# Shaping a minibinder for ribosomal protein uL18

How does a small helical protein hold on to a surface where charged, polar and greasy groups lie side by side? Covering a nonpolar patch is generally favorable, but a polar group covered along with it loses water and needs a new partner. That is the problem posed by the strands and flanking helices of large ribosomal subunit protein uL18 from Rhizobium leguminosarum bv. trifolii.

Target sequence: MASRKEALARRANRVRRHLKSVANGRPRLSVHRSSKNIYAQVIDDVAGKTLAAASTLDKDLRGSLKTGADTAAAALVGKLVAERASKAGVTDVVFDRGAFIYHGRIKALADAAREGGLTF

Starting binder, 66 residues: HDVIAEMSRESQLAMLRPDLHLARERRRAWIRSEREGRPREEREYARDEFEQALRDYFILYRQITQ

The two are predicted to dock like this:
């Protein structure tokens, strides 16, 4: 009982150390979605910079989309962010879906990002 | 090569606004978990998610405004 707070803090620290060891200095492909759109960013936490970003709101995609809310739109975002990451010199990333389930739009984005050249 | 700088201003802002919204959403979820007395592991997870979203927002914000 006396160390429950300490035990949780030690677990949180282990989780953070594990994520850092798995990342091994690699940028994060960070993904989130709303009811209408999906967003992806490649973030370098060491340098404190966003290296690439894409979303269903991009003008480069709006001519190709009927909606920002389906798996086809998510795949286009995944492909675009991978292309932009490649231009920034990044191919090897850690996938960060946050609290979102690896399914549907999130999975479609990830699959397309891999096909576009990202390794994770 | 700075791919963010090559994006249109509209695209940069279209990315920044959702980052802020996500951070605010995560903050609300964390505060709710504290108020409801959720298990400590859930509360700490919610806090970590908020802190990550907030950091991501500020990274992009500084990059766009400089």
């Amino acid at each position: 009982m006396a160390s429950r707070k300490e035990a949780l803090a030690r677990r949180a620290n282990r989780v953070r150390r594990h994520l850092k060891s798995v990342a091994n200095g690699r940028p994060r492909l960070s993904v989130h979605r709303s009811s209408k759109n999906i967003y992806a960013q490649v973030i370098d936490d060491v340098a404190g910079k966003t290296l690439a970003a894409a979303s269903t709101l991009d003008k480069d995609l709006r001519g190709s989309l009927k909606t920002g809310a389906d798996t086809a739109a998510a795949a286009l975002v995944g492909k675009l962010v991978a292309e932009r990451a490649s231009k920034a010199g990044v191919t090897d990333v850690v996938f960060d879906r946050g609290a979102f389930i690896y399914h549907g739009r999130i999975k479609a984005l990830a699959d397309a990002a891999r096909e576009g050249g990202l390794t994770f | 090569h700075d791919v963010i700088a090559e994006m249109s201003r509209e695209s940069q802002l279209a990315m920044l606004r959702p980052d802020l919204h996500l951070a605010r959403e995560r903050r609300r979820a964390w505060i709710r978990s504290e108020r409801e007395g959720r298990p400590r592991e859930e509360r700490e997870y919610a806090r970590d998610e908020f802190e990550q979203a907030l950091r991501d927002y500020f990274i992009l914000y500084r990059q766009i405004t400089q």

All structures and outcomes here are model predictions, and experiments might show something different. Each variant is compared with its parent, the best design so far, and its edits are kept only where stated. Residues belong to the binder unless marked as the target's.

## The two helices and the target's strands

What does Q52E+Q63D do in helix 2? It is predicted to impair binding severely. In the parent, Q52 rests against target R28 and Q63 hydrogen-bonds to the backbone of target T50. The variant has no reliable placement, and neither new acid can be blamed alone.

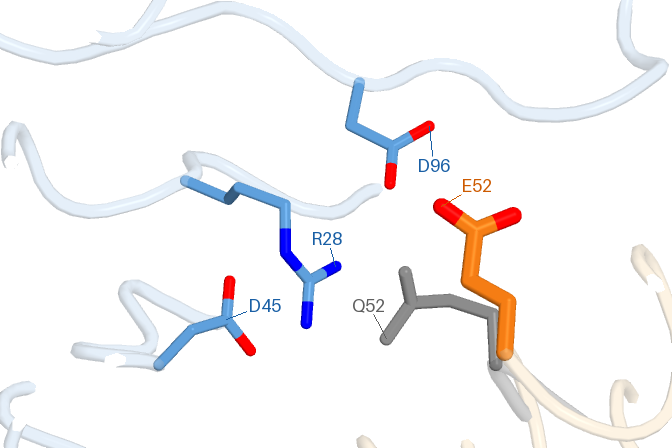
Q52E laid onto the parent's pose, with the old side chain gray, the new one orange and target R28, D45 and D96 blue. Here and below, any dashes link polar atoms that lie close in one sampled model; the text follows the consensus of the predictions, so the two can differ.

How does R26K+E49R fare? Predicted binding is essentially unchanged. Position 26 stays at the fringe, while position 49 exchanges contacts with target G98 and A99 for a salt bridge to target D96, perhaps an even trade.

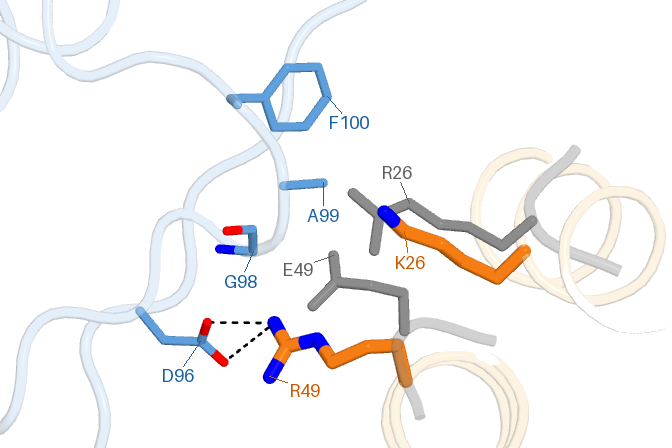
R26K+E49R with target D96, G98, A99 and F100.

What about S11D in helix 1? It is expected to reduce affinity sharply in this parent. S11 only grazes target D58 and K59, which hardly explains why the variant cannot be placed with confidence.

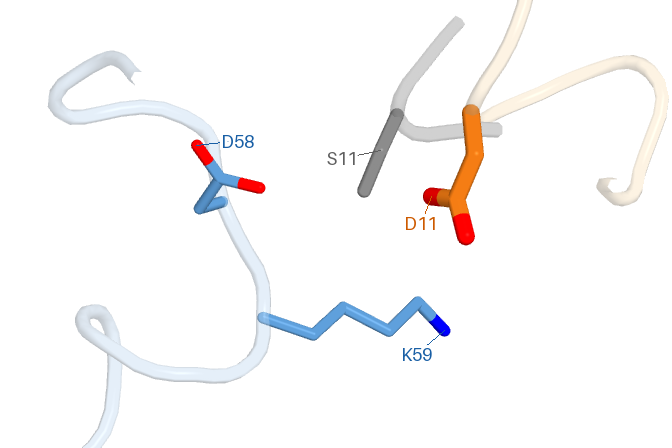
S11D laid onto the parent's pose, with target D58 and K59.

Does an aromatic ring, E49Y, suit helix 2? The variant scores below the parent. Tyrosine keeps the packing on target G98 and the hydrogen bond to target A99's backbone. Elsewhere M15 loses target Q41, but the cause is unclear.

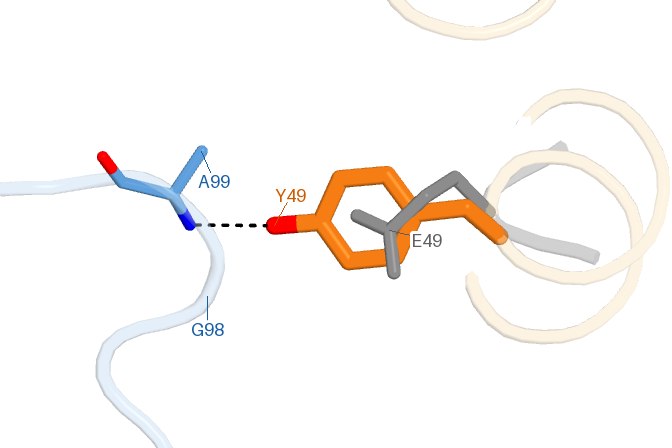
E49Y with target G98 and A99.

What follows from S11E+I59Q? Predicted binding is reduced. The binder adopts another pose, with E11 pairing with target R11. I59 lies against target I43, G48 and K49 in the parent, whereas Q59 finds no lasting partner, suggesting a lost nonpolar anchor.

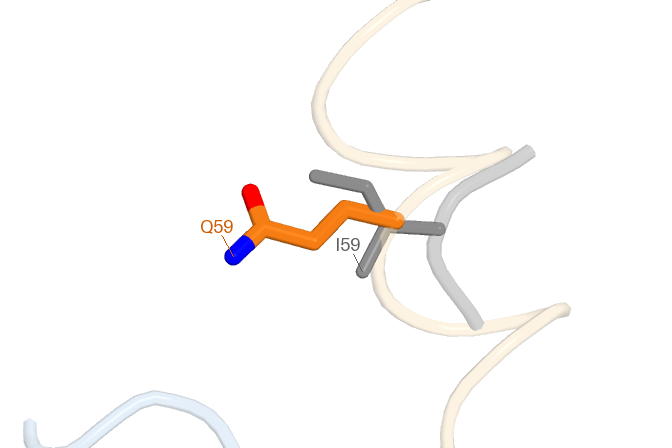
I59Q, with the parent laid onto the new pose.

How does the smaller side chain of L60V compare? It scores far below the parent. L60 packs against target T50, and with valine no dependable pose emerges. The shorter, beta-branched residue may lack reach or suit the helix poorly.

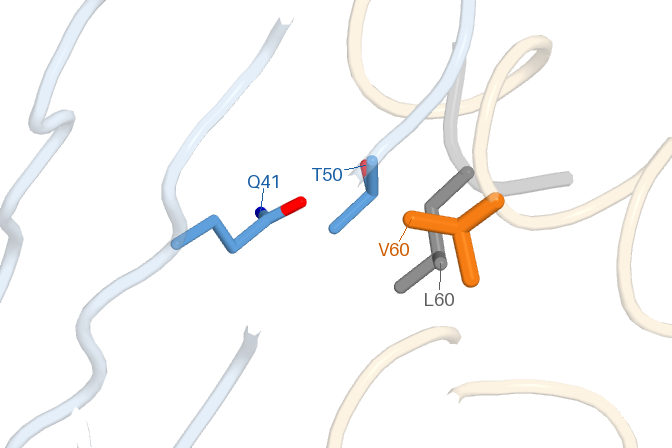
L60V with target Q41 and T50.

What if two acids become amides, as in D19N+D56N? This is predicted to improve binding, and the variant becomes the parent. N19 keeps the hydrogen bond to target Q41. N56 replaces a salt bridge to target R28 with hydrogen bonds to target R28 and S30, and removes a negative charge beside target D45. Amides may be cheaper to bury, though the two effects are not separated.

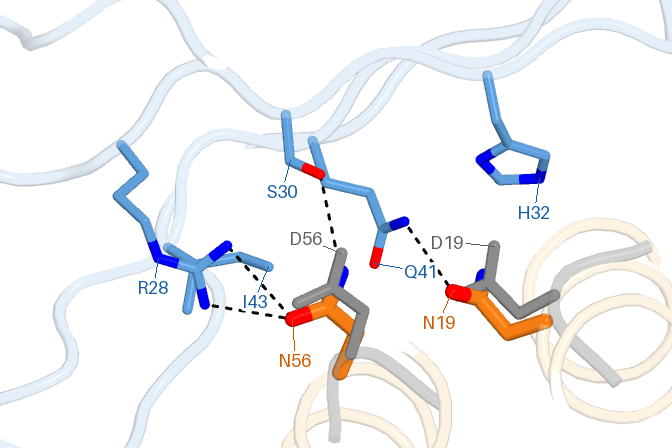
D19N+D56N with target R28, S30, H32, Q41 and I43.

What does P18H bring to helix 1? It is expected to enhance affinity and is carried forward. Proline touches target Y39, while histidine reaches target H32 as well. Its flat ring may fit these aromatic neighbors better, or removing proline may ease the helix.

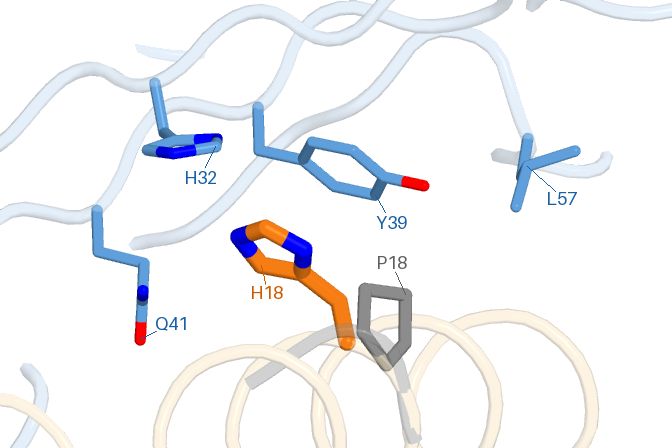
P18H with target H32, Y39, Q41 and L57.

## The charged patches

How does the less polar E10L+S11A do? Predicted binding is greatly reduced. E10 has no stable contact in this parent, and leucine merely brushes target R62. Alanine loses S11's hydrogen bonds to target D58 and the backbone of target K59, and V3 leaves its patch. Either loss could contribute.

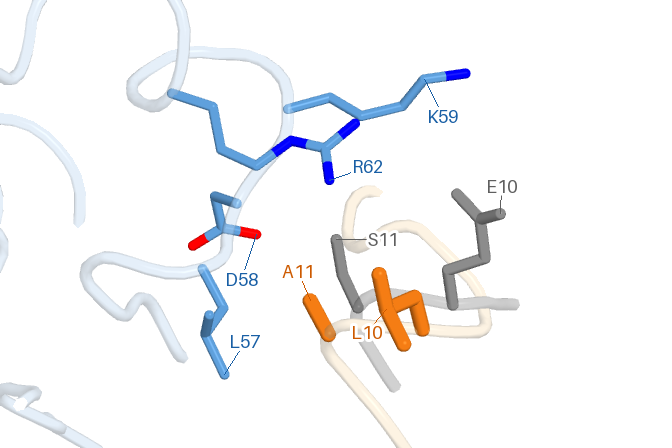
E10L+S11A with target L57, D58, K59 and R62.

Where does V3R+E49I land? It scores far below the parent. R3 retains valine's packing and adds a backbone hydrogen bond to target L51, but brings positive charge near target R84 and K87. I49 loses this parent's salt bridge to target R16. Both changes plausibly worsen the charge match.

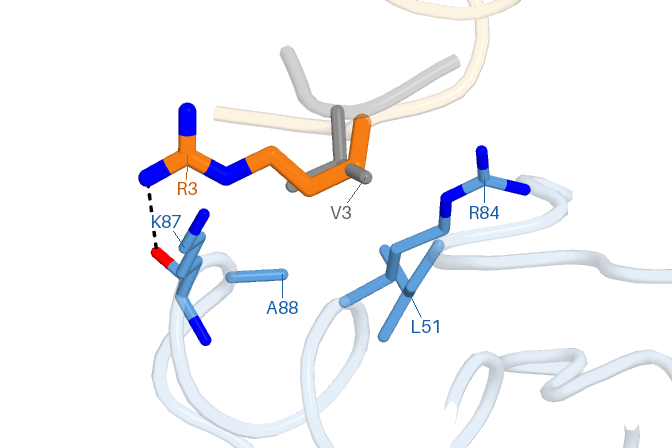
V3R with target L51, R84, K87 and A88.

Can leucine stand in for asparagine in N56L? The edit is predicted to impair binding. Packing on target I43 survives, but the hydrogen bond to target R28 goes, suggesting that this arginine needs a polar partner.

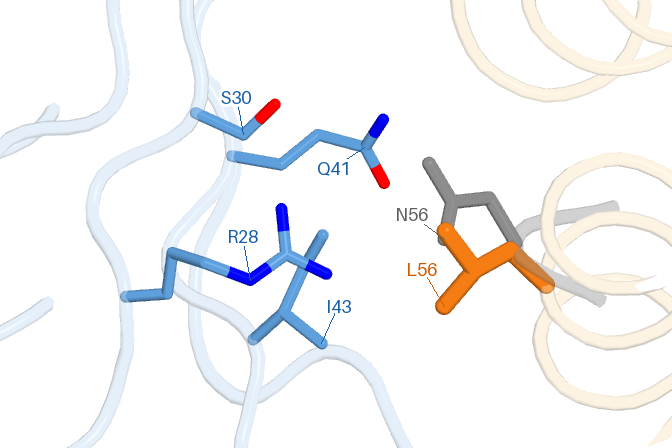
N56L with target R28, S30, Q41 and I43.

And E41F, in helix 2? Predicted binding stays about the same. A salt bridge to target R10 disappears and phenylalanine makes no consistent contact, so that bridge seems to contribute little.

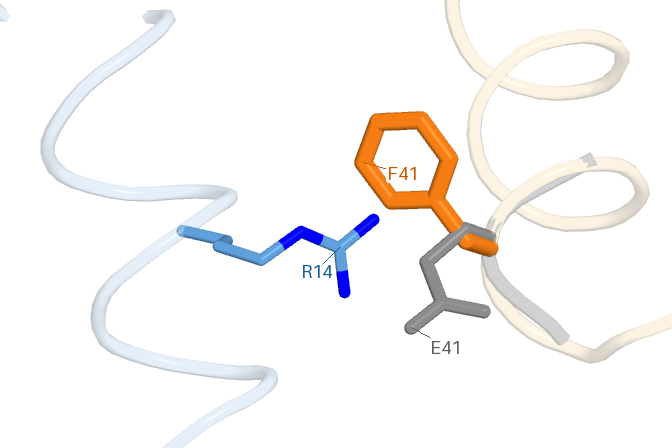
E41F with target R14, the parent laid onto the new pose.

What happens with V3Q+M15E? A large drop in affinity is expected. In the parent, V3 sits against target R84, K87 and A88, and M15 covers target Y39, Q41, A53 and A54. The variant has no convincing pose, possibly because two nonpolar anchors turn polar at once.

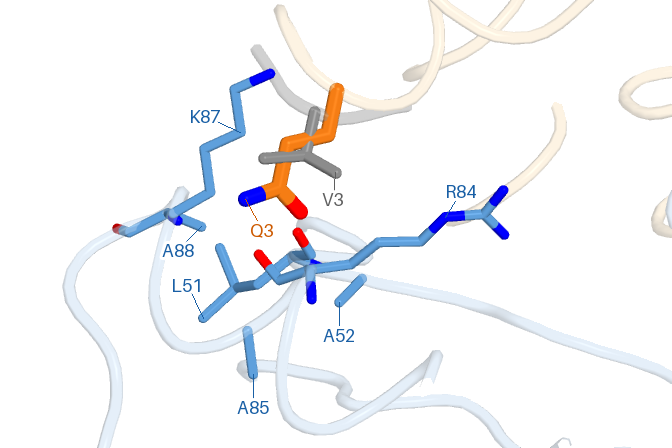
V3Q laid onto the parent's pose, with target R84, K87 and A88.

What comes of S11D+N56D? Predicted binding is improved, making this the new parent. D56 restores the salt bridge to target R28, and D11 keeps the hydrogen bond to target K59's backbone. They also sit near like charges, target D45 and D58 respectively, so the contacts explain the gain only partly. This variant differs from the earlier S11D variant only by P18H+D19N, which shows how much the surrounding sequence can matter.

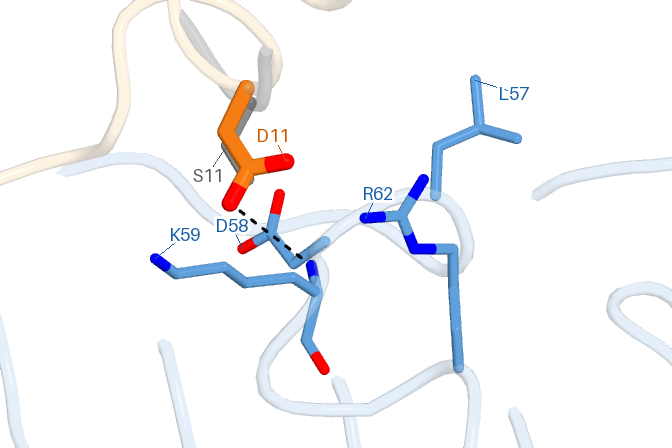
S11D with target L57, D58, K59 and R62.

## The N-terminal loop and the helix faces

Does the loop have room for V3Y? The edit is expected to reduce affinity. Tyrosine hydrogen-bonds to target R84 but gives up target K87 and A88, and E6, M7 and M15 also lose contacts. The ring may be too bulky to let the loop settle.

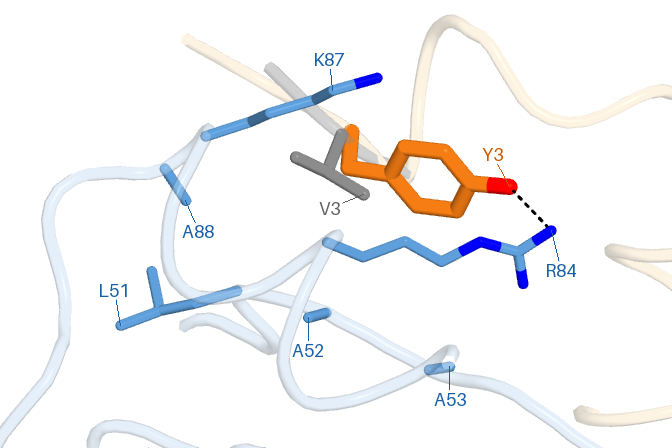
V3Y with target A53, R84, K87 and A88.

How about E6D+M7Q, further along the loop? The pair scores below the parent. D6 keeps the salt bridge to target K87, and Q7 stays on target A53 while adding a hydrogen bond to target D58. M15 loses target A53, which may offset the extra bond.

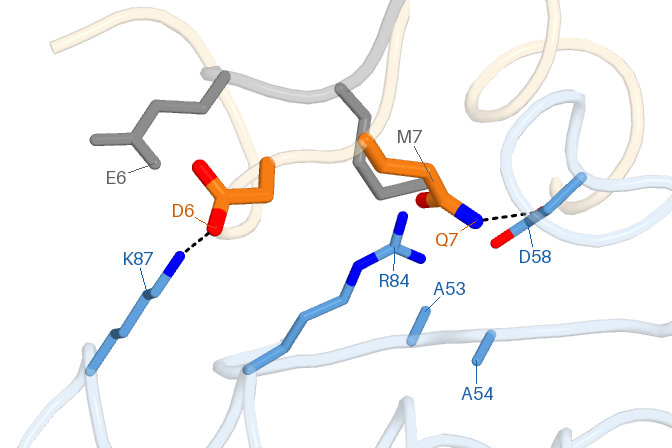
E6D+M7Q with target A53, A54, D58, R84 and K87.

What does E10Y+H18D do to helix 1? It is predicted to impair binding strongly. Y10 forfeits this parent's salt bridge to target R62, and I4, E6 and M7 lose contacts. D18 gains a hydrogen bond to target Y39, but its charge may be costly to bury.

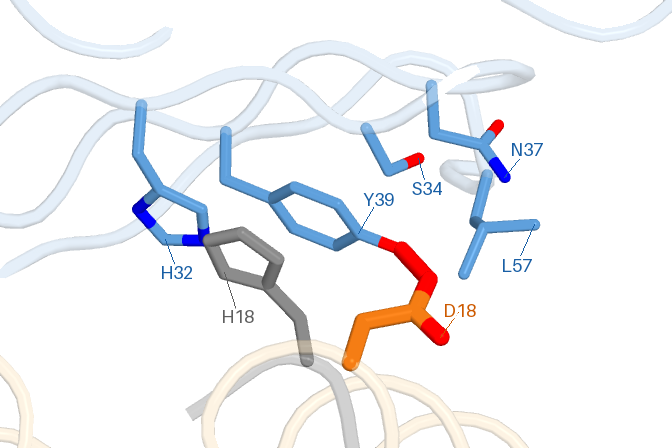
H18D with target H32, S34, N37, Y39 and L57.

What is the effect of E41K+L60Y? Predicted binding is roughly unchanged. Position 41 is peripheral before and after, and tyrosine preserves leucine's packing on target T50, suggesting room for a large side chain there.

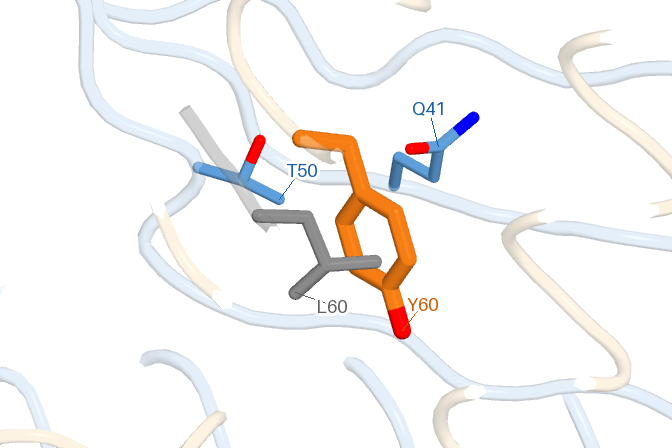
L60Y with target Q41 and T50.

How does M7V+Q52D fare? It scores far below the parent. V7 leaves target A53 and only skims target R84, while D52 swaps packing on target R28 for a salt bridge to target R16. Both side chains may be too short for the original contacts.

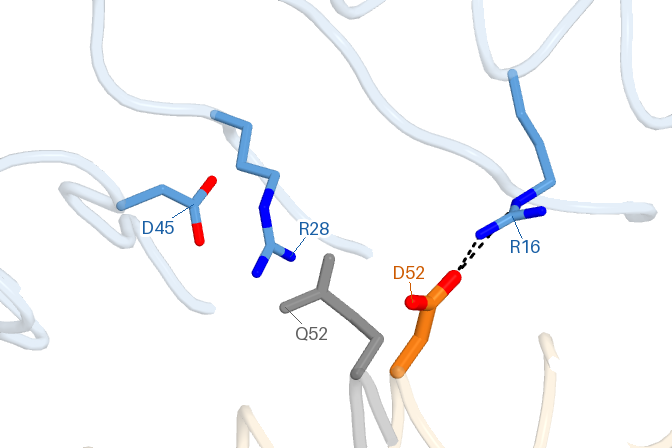
Q52D with target R16, R28 and D45.

## The whole interface

The best design carries S11D+P18H+D19N, with position 56 back to aspartate. It scores far above the start, and its interface is predicted with confidence.

Final sequence: HDVIAEMSREDQLAMLRHNLHLARERRRAWIRSEREGRPREEREYARDEFEQALRDYFILYRQITQ

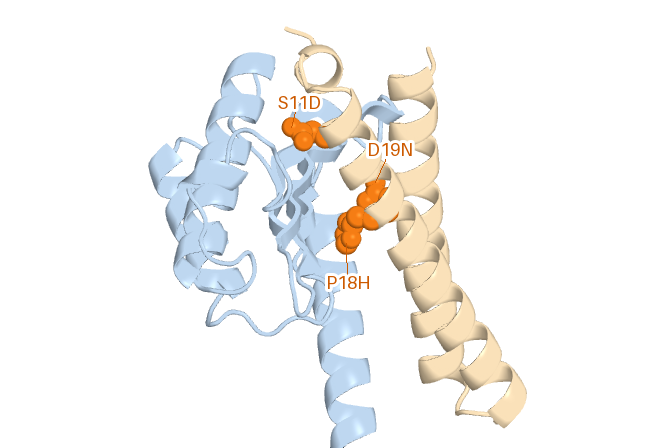
The final complex, with the target pale blue, the binder pale orange and side chains that differ from the start as orange spheres.

What does this target want from a binder? The predictions favor nonpolar anchors: compact V3 against target R84, K87 and A88, long M7 and M15 around target A53, I59 by target G48 and K49, and leucine or tyrosine at 60 on target T50.

Around these, they favor histidine at 18 on target Y39, an amide at 19 for target Q41, and Q52 with a hydrogen-bond acceptor at 56 for target R28. Acids at 6 and 10 meet target K87 and R62, while D11 and Q63 bond to the target's backbone. Many of these preferences rest on paired edits and remain tentative, and D11 depends on its context.

Position 41 tolerates change. The predictions argue against shortening side chains that pack, making the anchors polar, enlarging V3, or replacing polar partners at 10, 11 and 56 with greasy ones.